# Helices Against Helices: A Minibinder on an FMN Reductase-like Domain

The target is the NADPH-dependent FMN reductase-like domain-containing protein from Ochrophyta, and the binder is a 69-residue minibinder.

Target sequence, which may be one domain of the protein: MMTSSLRALNRVRCMSTAAANLRDPVIGVISGSARSGSFNTTLAKAAGKMAEAKGATTMLINLGFDYALPLYSQDLEVDFPAAAVELKAKLASCDAWIIAGPEYNGFATPLLVNAITWSSRGDPPGEMYATFKGKTAAVIATSPGGLGGMRALNSYKELLMNLGTTCLPLSVAVGGAMKAFKEDGSLADSKMAGMLDGLITQLVHVARSEANREVACEILSTLKKAATAGEYGAVTAAT

Starting design of the binder: MPESLDESLDRLRELMDAIKKSSDPEERNRLLLEMVEVVEEHKDNPYAFWILVNVVLQFLKAAREKRKR

Computed backbone of the complex, before any changes:
Amino acid sequence: MMTSSLRALNRVRCMSTAAANLRDPVIGVISGSARSGSFNTTLAKAAGKMAEAKGATTMLINLGFDYALPLYSQDLEVDFPAAAVELKAKLASCDAWIIAGPEYNGFATPLLVNAITWSSRGDPPGEMYATFKGKTAAVIATSPGGLGGMRALNSYKELLMNLGTTCLPLSVAVGGAMKAFKEDGSLADSKMAGMLDGLITQLVHVARSEANREVACEILSTLKKAATAGEYGAVTAAT
Amino acid sequence: MPESLDESLDRLRELMDAIKKSSDPEERNRLLLEMVEVVEEHKDNPYAFWILVNVVLQFLKAAREKRKR
């Protein structure tokens, strides 16, 4: 027969085991450029390094080179392209995303729109947009011009929000891309670097909470059981 | 409508203060359950949820450290 003290020790052990299962967040670092030497790829990597400095693991998702996606057509869903399946799975595996989205004509690029569209398809009934719902993204841009791609950022945020993704409100658009980066790929301007660092700090915090949601829920369930069983004193007891 | 993060933080502080002042084990258990319920309201908001879980864990850690003395 398990005593009251033994049950309390088991609950403390369960919470300690759950806390040991905490993990670092995985952040997808998405470049939406198809050009070699793209400044948006450089910006994406700079943001990724900031995330790594804050304890995240990053995964580069280079849409222009890593995935040969046909133009989306509903007719192609009968036999989903392997690249679309792979991209969707990669996006789903991340706890959050950094998206460096170039500007074409003041708007989102065809490459990114097509990749996101493919990744939004193929979900079972009742699970529409499963890859995107509940995900959080930071959207950033750079360009040679003074606006740094600012005009396109809202189009990416609108697209993602229509799919149920939360976009962090601070947007970073880095102008003068030809002079914006040091040789190591970091931002040269300390004010712009500080703005990006603040955005990435916020993203990593959200990503960490998402990465550990199940562990946090398990901890709360254990506390609820302890409170219901009259075990507060045991949960706060010295071990 | 769920409470805001700030409202839930204030409510958690009130519950924590009540637990600190209580000498009744049954009251402390009831107050802990209320704290859990406040946090559970935010399960669908990853940012708020993680903050609130950590607040409760730090409170319990502090209570455990105090009893060691």
């Amino acid at each position: 027969m398990m005593t009251s003290s033994l049950r309390a020790l088991n609950r403390v052990r369960c919470m300690s085991t759950a806390a040991a299962n905490l993990r670092d967040p995985v952040i997808g670092v998405i470049s939406g450029s198809a050009r070699s030497g793209s400044f948006n790829t450089t910006l994406a990597k700079a943001a990724g390094k900031m995330a790594e400095a804050k304890g995240a693991t990053t995964m580069l998702i280079n849409l222009g080179f890593d995935y040969a996606l046909p133009l989306y057509s509903q007719d192609l869903e009968v036999d989903f392209p392997a690249a679309a399946v792979e991209l969707k799975a990669k996006l789903a595996s991340c706890d959050a995303w950094i998206i460096a989205g170039p500007e074409y004509n003041g708007f989102a690029t065809p490459l990114l729109v097509n990749a996101i569209t493919w990744s939004s398809r193929g979900d079972p009934p009742g699970e529409m947009y499963a890859t995107f719902k509940g995900k959080t993204a930071a959207v950033i841009a750079t360009s040679p011009g003074g606006l740094g791609g600012m005009r396109a950022l809202n189009s990416y945020k609108e697209l993602l929000m229509n799919l149920g993704t939360t976009c962090l409100p601070l947007s970073v658009a880095v102008g003068g891309a030809m002079k914006a980066f040091k040789e190591d790929g970091s931002l040269a301007d300390s004010k712009m670097a500080g703005m990006l660092d603040g955005l990435i700090t916020q993203l990593v915090h959200v990503a960490r909470s998402e990465a550990n949601r199940e562990v946090a829920c398990e901890i709360l369930s254990t506390l609820k059981k302890a409170a219901t069983a009259g075990e507060y004193g045991a949960v706060t007891a010295a071990t | 409508m769920p409470e805001s993060l700030d409202e839930s933080l204030d409510r958690l502080r009130e519950l924590m203060d009540a637990i600190k002042k209580s000498s009744d084990p049954e009251e402390r258990n009831r107050l802990l359950l209320e704290m859990v319920e406040v946090v559970e309201e935010h399960k669908d908001n990853p940012y708020a949820f993680w903050i609130l879980v950590n607040v409760v864990l730090q409170f319990l850690k502090a209570a455990r450290e105090k009893r060691k003395r």

Every structure and every binding effect described here is calculated, and none has been measured.

## Helix 2 beside Tyr232 and Lys224

The starting design is the first reference. In it, Arg28 sits on the binder's helix 2 and lies against the target's Tyr232. The first variant carries a single swap, R28Y. It is predicted to bind worse, so the reference stays. The model gives no dependable placement for the binder's new Tyr28, so the contacts cannot show what went wrong. One inference is that this spot suits a flexible, polar chain better than a bulky ring.

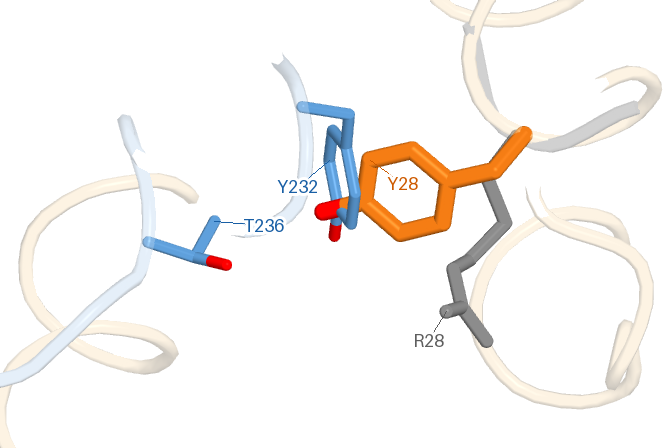
R28Y laid onto the earlier design's pose, with the old side chain in gray, the new one in orange and the target's Tyr232 and Thr236 in blue. Dashes in these pictures mark polar contacts in a single prediction; the discussion ignores those that don't recur across predictions.

The next variant joins L33R + L57I + A63V. It too is predicted to bind worse than the starting design, which remains the reference. Before the swaps, the binder's Leu33 packs against the target's Lys224, Leu57 against Ile219 and Ala63 against Thr236. Afterwards none of the three can be placed reliably. L33R probably hurts, since it sets a positive charge near the positive Lys224, but the three swaps came together and their shares cannot be separated.

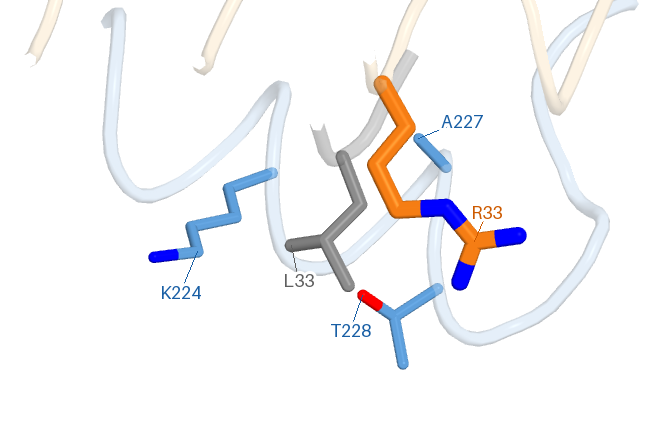
L33R, with the target's Lys224, Ala227 and Thr228.

## Asn29 and the greasy face of helix 3

I19F + N29Y + R67Y touches three places on the binder at once. The variant is predicted to bind far worse, and the reference is unchanged. In the reference, Ile19 on helix 1 rests on the target's Tyr232. Asn29 on helix 2 nestles against Ala227, Gly230 and Tyr232, and its side chain hydrogen-bonds to the backbone of Gly230, Glu231 and Tyr232. Arg67, near the end of helix 3, bonds to Thr236 and to the backbone of Gly233. The variant's pose is too uncertain to show which of these survive. A likely cost is the loss of polar partnerships at Asn29, Arg67 or both.

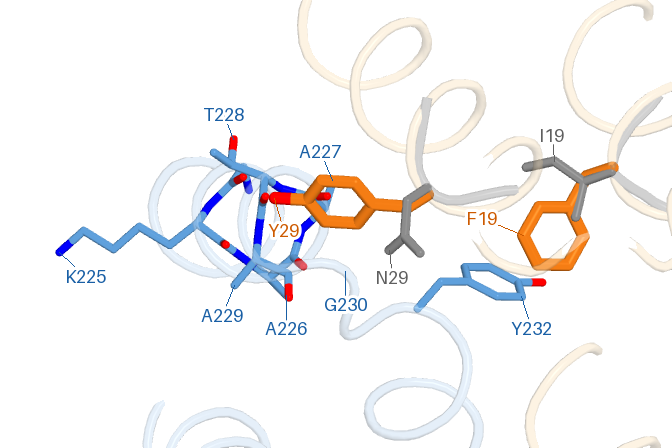
N29Y and I19F laid onto the earlier design's pose, with target residues Lys224 to Gly230 and Tyr232.

Asn29 changes again in N29I + V39M + F49Y, still built on the starting design. This variant is also predicted to bind far worse and is set aside. The binder's Val39 had packed on the target's Leu220, and Phe49 on Ala216, Cys217 and Leu220. No trustworthy pose shows where the replacements go. Isoleucine has no side-chain group that can hydrogen-bond, so it cannot replace what Asn29 offered the target's backbone. That may explain part of the loss, though the other two swaps could share the blame.

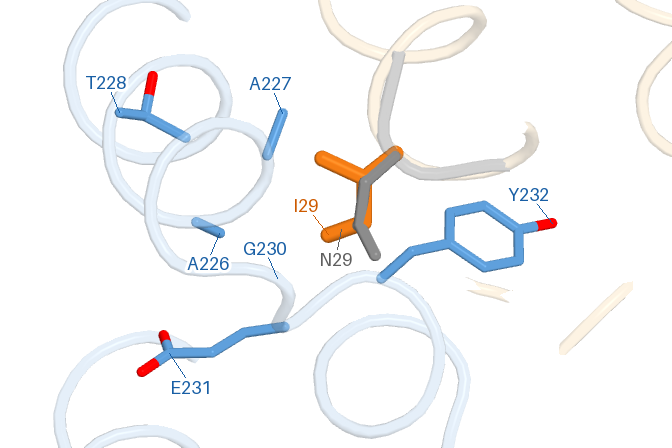
N29I laid onto the earlier design's pose, with target residues Ala226 to Thr228 and Gly230 to Tyr232.

In E40D + F59L + L60Y, one swap falls on helix 2 and two on helix 3. Predicted binding is far worse, and the starting design is kept. There, the binder's Glu40 forms a salt bridge with the target's Lys224, Phe59 just grazes Tyr232, and Leu60 packs on Leu223. The variant's own contacts cannot be read with confidence. Tyrosine is bulkier and more polar than leucine, so it may suit the greasy contact with Leu223 poorly, but no variant tests L60Y alone.

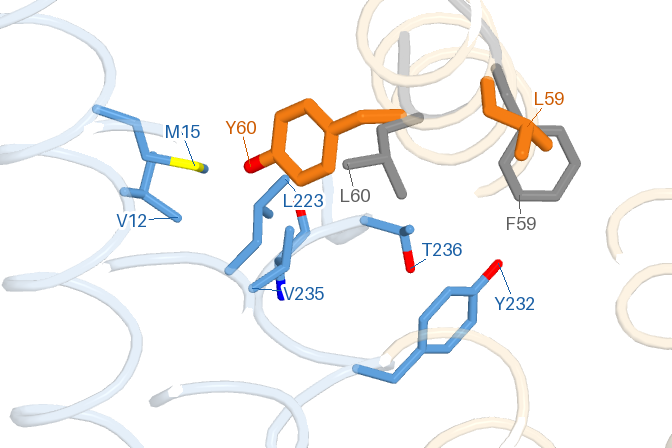
L60Y and F59L laid onto the earlier design's pose, with the target's Val12, Met15, Leu223, Tyr232, Val235 and Thr236.

## Helix 2 along Lys224 and Ala227, and the loop after it

R28Q + L33V returns to two helix 2 positions of the binder. This variant is predicted to bind better than the starting design and becomes the new reference. Gln28 still packs on the target's Tyr232, while Val33 leans on Ala227 where Leu33 had leaned on Lys224. Nearby, the binder's Leu32 now reaches Leu223, and Glu37 gains a salt bridge with Lys224. Leu57 loses its contact with Ile219. The extra pairing of opposite charges may account for the gain, but the two swaps cannot be told apart here.

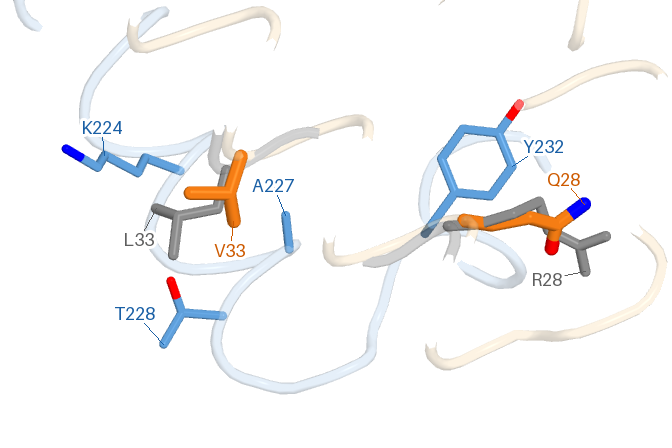
L33V and R28Q, with the target's Lys224, Ala227, Thr228 and Tyr232.

Next comes D44K, alone, in the loop between the binder's helices 2 and 3. It is predicted to bind about as well as the reference, which is therefore kept. Asp44 had only a marginal contact with the target's Arg213, and Lys44 has no lasting one. Reversing a charge beside an arginine might be expected to hurt. Here the original contact was probably too slight for its loss to matter.

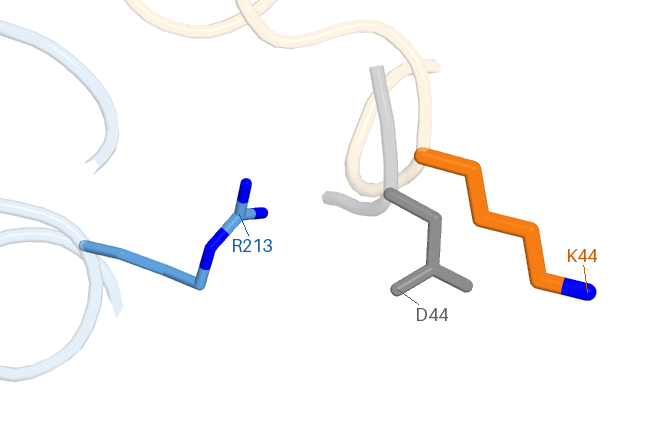
D44K, with the target's Arg213.

L32W + E40Y goes back to helix 2. The variant is predicted to bind far worse, so the reference does not change. In the reference, the binder's Leu32 fits against Leu223, Ala227 and Tyr232 of the target, and Glu40 pairs with Lys224. With both replaced, the model settles on no dependable arrangement. Tryptophan is much larger than leucine and may not fit among those three residues, although E40Y could also contribute.

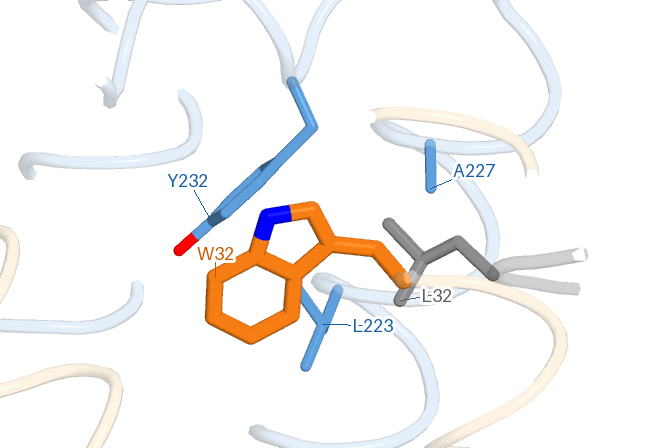
L32W, with the target's Leu223, Ala227 and Tyr232.

## The end of helix 3 and the middle of helix 2

A63E swaps a small residue for a charged one toward the end of the binder's helix 3. Predicted binding is about the same, and the reference stays in place. Glu63 keeps the contact with the target's Thr236 that Ala63 had. Elsewhere, Leu32 and Val36 both let go of Leu223, and Trp50 lets go of His205. The contacts do not explain why these losses leave the prediction level.

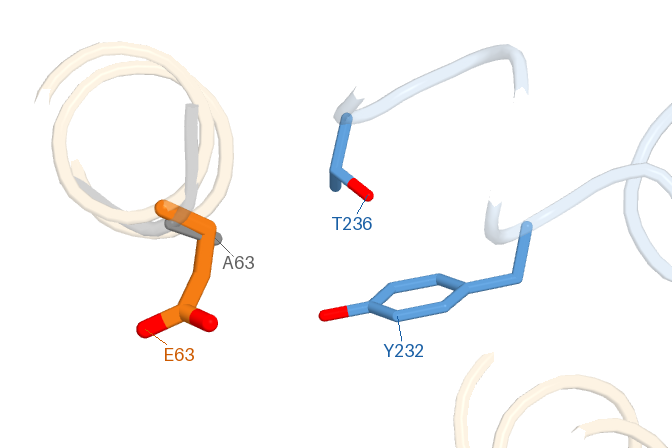
A63E, with the target's Tyr232 and Thr236.

V33T is a lone swap between two side chains of similar size, one greasy and one bearing a hydroxyl. It is predicted to bind worse, and Val33 stays in the reference. Thr33 only brushes the target's Ala227, where Val33 had packed properly. The binder's Leu32 also loses Leu223, and Glu37 loses its salt bridge with Lys224, while Leu57 regains Ile219. Because nothing else changed, the drop belongs to this swap. The likely reason is that a polar hydroxyl suits the contact with Ala227 less well.

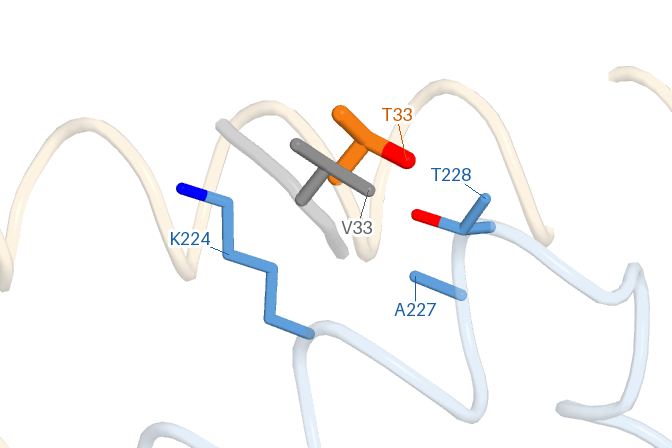
V33T, with the target's Lys224, Ala227 and Thr228.

The same position changes again in N29Q + V33Y + V39M. This variant is predicted to bind worse than the reference, which is kept. Its contacts are readable: the binder's Tyr33 still packs on the target's Ala227, and Met39 on Leu220. Gln29 now bonds to the backbone of Ala227 and Thr228, no longer to that of Gly230, Glu231 and Tyr232. Some contacts appear, such as Val53 on Ile219, and others vanish, such as Leu32 on Leu223. Glutamine's longer chain may be what shifts the hydrogen bonds, but the drop cannot be pinned on any one swap.

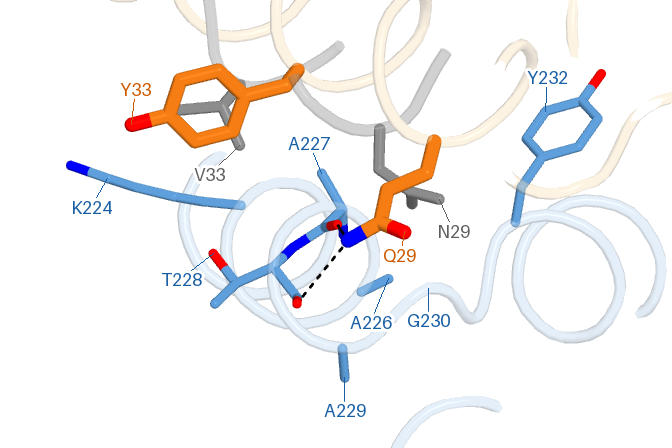
N29Q and V33Y, with target residues Lys224, Ala226 to Gly230 and Tyr232.

## The loop and the length of helix 3

K43G + K68R pairs a loop position with one near the binder's end. The variant is predicted to bind about as well as the reference, and is not carried forward. Gly43 keeps the hydrogen bond to the target's Arg213. That is reasonable, since the binder's backbone makes this bond and no side chain is needed. Arg68 gives up the contact Lys68 had with Ala238 and merely skims Thr239.

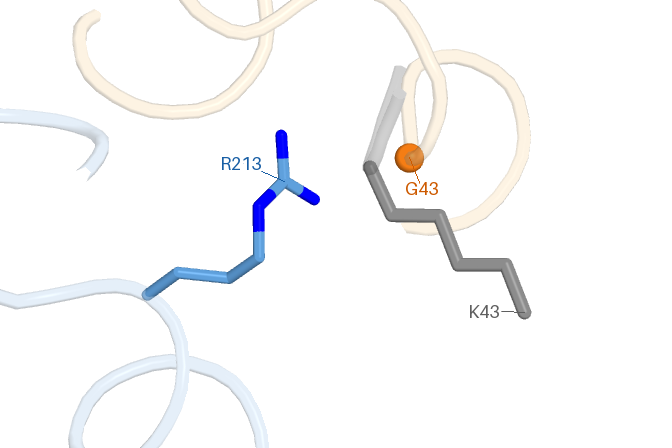
K43G, with the target's Arg213.

E40T + V53F + K68H spans helices 2 and 3 of the binder. It is predicted to bind better, and it replaces the reference. Phe53 packs on the target's Ala216, Ile219 and Leu220, where Val53 had reached only Ala216. Thr40 gives up the salt bridge with Lys224 for a faint touch on Leu220, but Glu37 still pairs with that lysine. His68 has no stable contact, and Trp50 lets go of Ala216. The larger greasy surface of Phe53 is the likeliest source of the gain, though no variant isolates it.

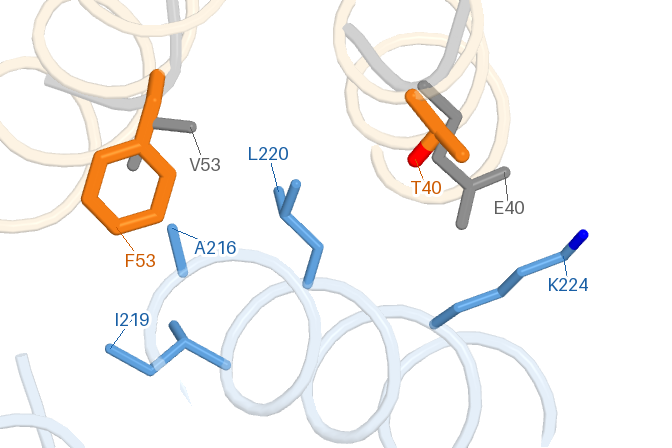
V53F and E40T, with the target's Ala216, Ile219, Leu220 and Lys224.

Q28I + F53R + R64K starts from that new reference. The variant is predicted to bind far worse and is dropped. The binder's Gln28 had packed on Tyr232, Phe53 on its three greasy neighbors and Arg64 on Thr236, but no convincing pose shows what replaces them. F53R would place a positive charge among Ala216, Ile219 and Leu220, which offer it no opposite charge. That is a plausible cause, not an isolated one.

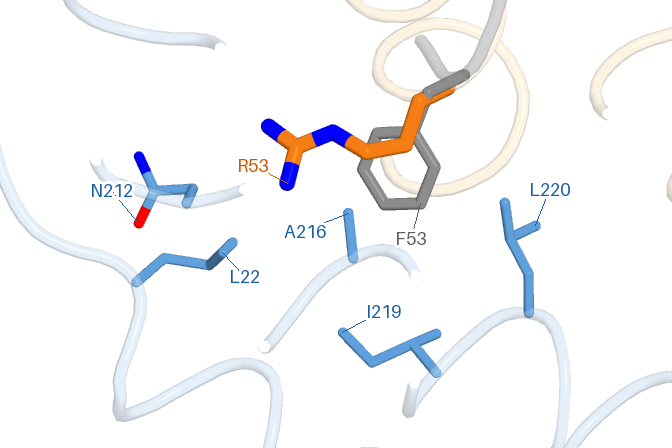
F53R, with the target's Leu22, Asn212, Ala216, Ile219 and Leu220.

L57M makes one swap on helix 3 of the binder. It is predicted to bind better than the reference and takes its place. Leu57 had no settled contact with the target, whereas Met57 packs on Ile219. The hydrogen bond from the backbone of Lys43 to Arg213 disappears, evidently without canceling the gain. Methionine's longer, flexible chain probably helps it reach Ile219, and here the credit does belong to a single swap.

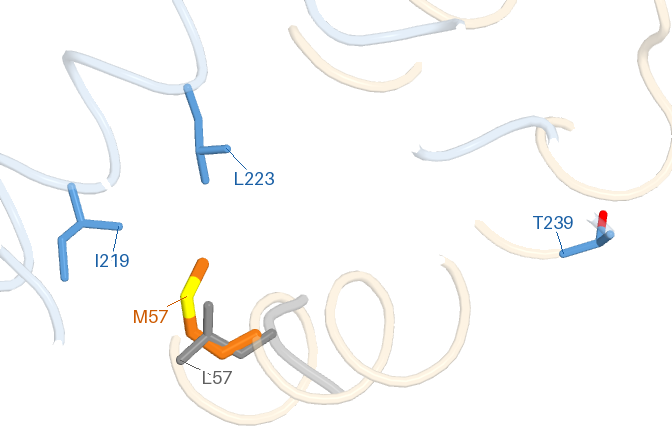
L57M, with the target's Ile219, Leu223 and Thr239.

## The assembled interface

The L57M variant is the overall best, and it is predicted to bind far better than the starting design. It carries R28Q + L33V + E40T + V53F + L57M + K68H.

Final design of the binder: MPESLDESLDRLRELMDAIKKSSDPEEQNRLLVEMVEVVTEHKDNPYAFWILFNVVMQFLKAAREKRHR

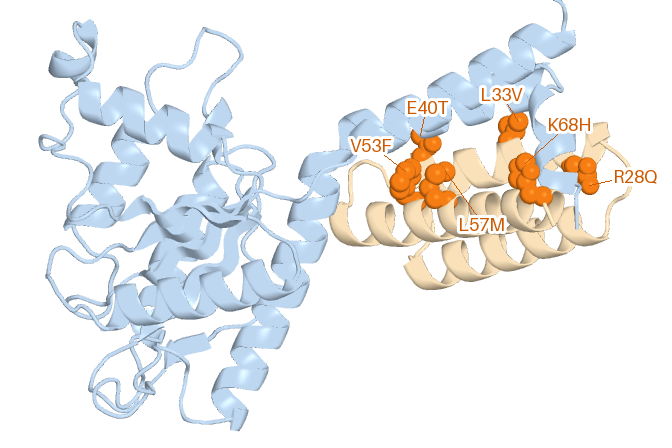
The whole final complex, with the target in pale blue, the binder in pale orange and the side chains that differ from the start as orange spheres.

## What this target wants from a binder

The predictions favor a greasy stripe along helix 3 of the binder. Phe49, Phe53, Met57 and Leu60 lie along the target's Ala216, Ile219, Leu220 and Leu223. Position 57 has the clearest evidence, because methionine beat leucine there in a lone swap. Phenylalanine at 53 arrived in a better variant and arginine in a far worse one, both with other swaps, so the preference for a large greasy side chain there is likely but unproven.

On helix 2, position 33 favors a compact, greasy valine against Ala227. Threonine alone was worse, and arginine and tyrosine appeared only in losing combinations. Leu32 and Val36 complete this greasy patch, and tryptophan at 32 is best avoided, with the caution that it was tested alongside E40Y. Asn29 is worth keeping: tyrosine, isoleucine and glutamine all came in losing variants, though never alone. At 28, glutamine is the predicted choice over tyrosine or isoleucine.

For charge, the target's Lys224 calls for an acidic partner. Glu37 fills that role in the final model, which may be why Glu40 could be given up. Asp44 pairs with Arg213 there too, yet D44K cost nothing in an earlier reference, so that pairing may be optional. Positions 43, 63 and 68 tolerate some change. What the predictions warn against most is polarity or positive charge in the greasy stripe, and bulk where helix 2 sits close to the target.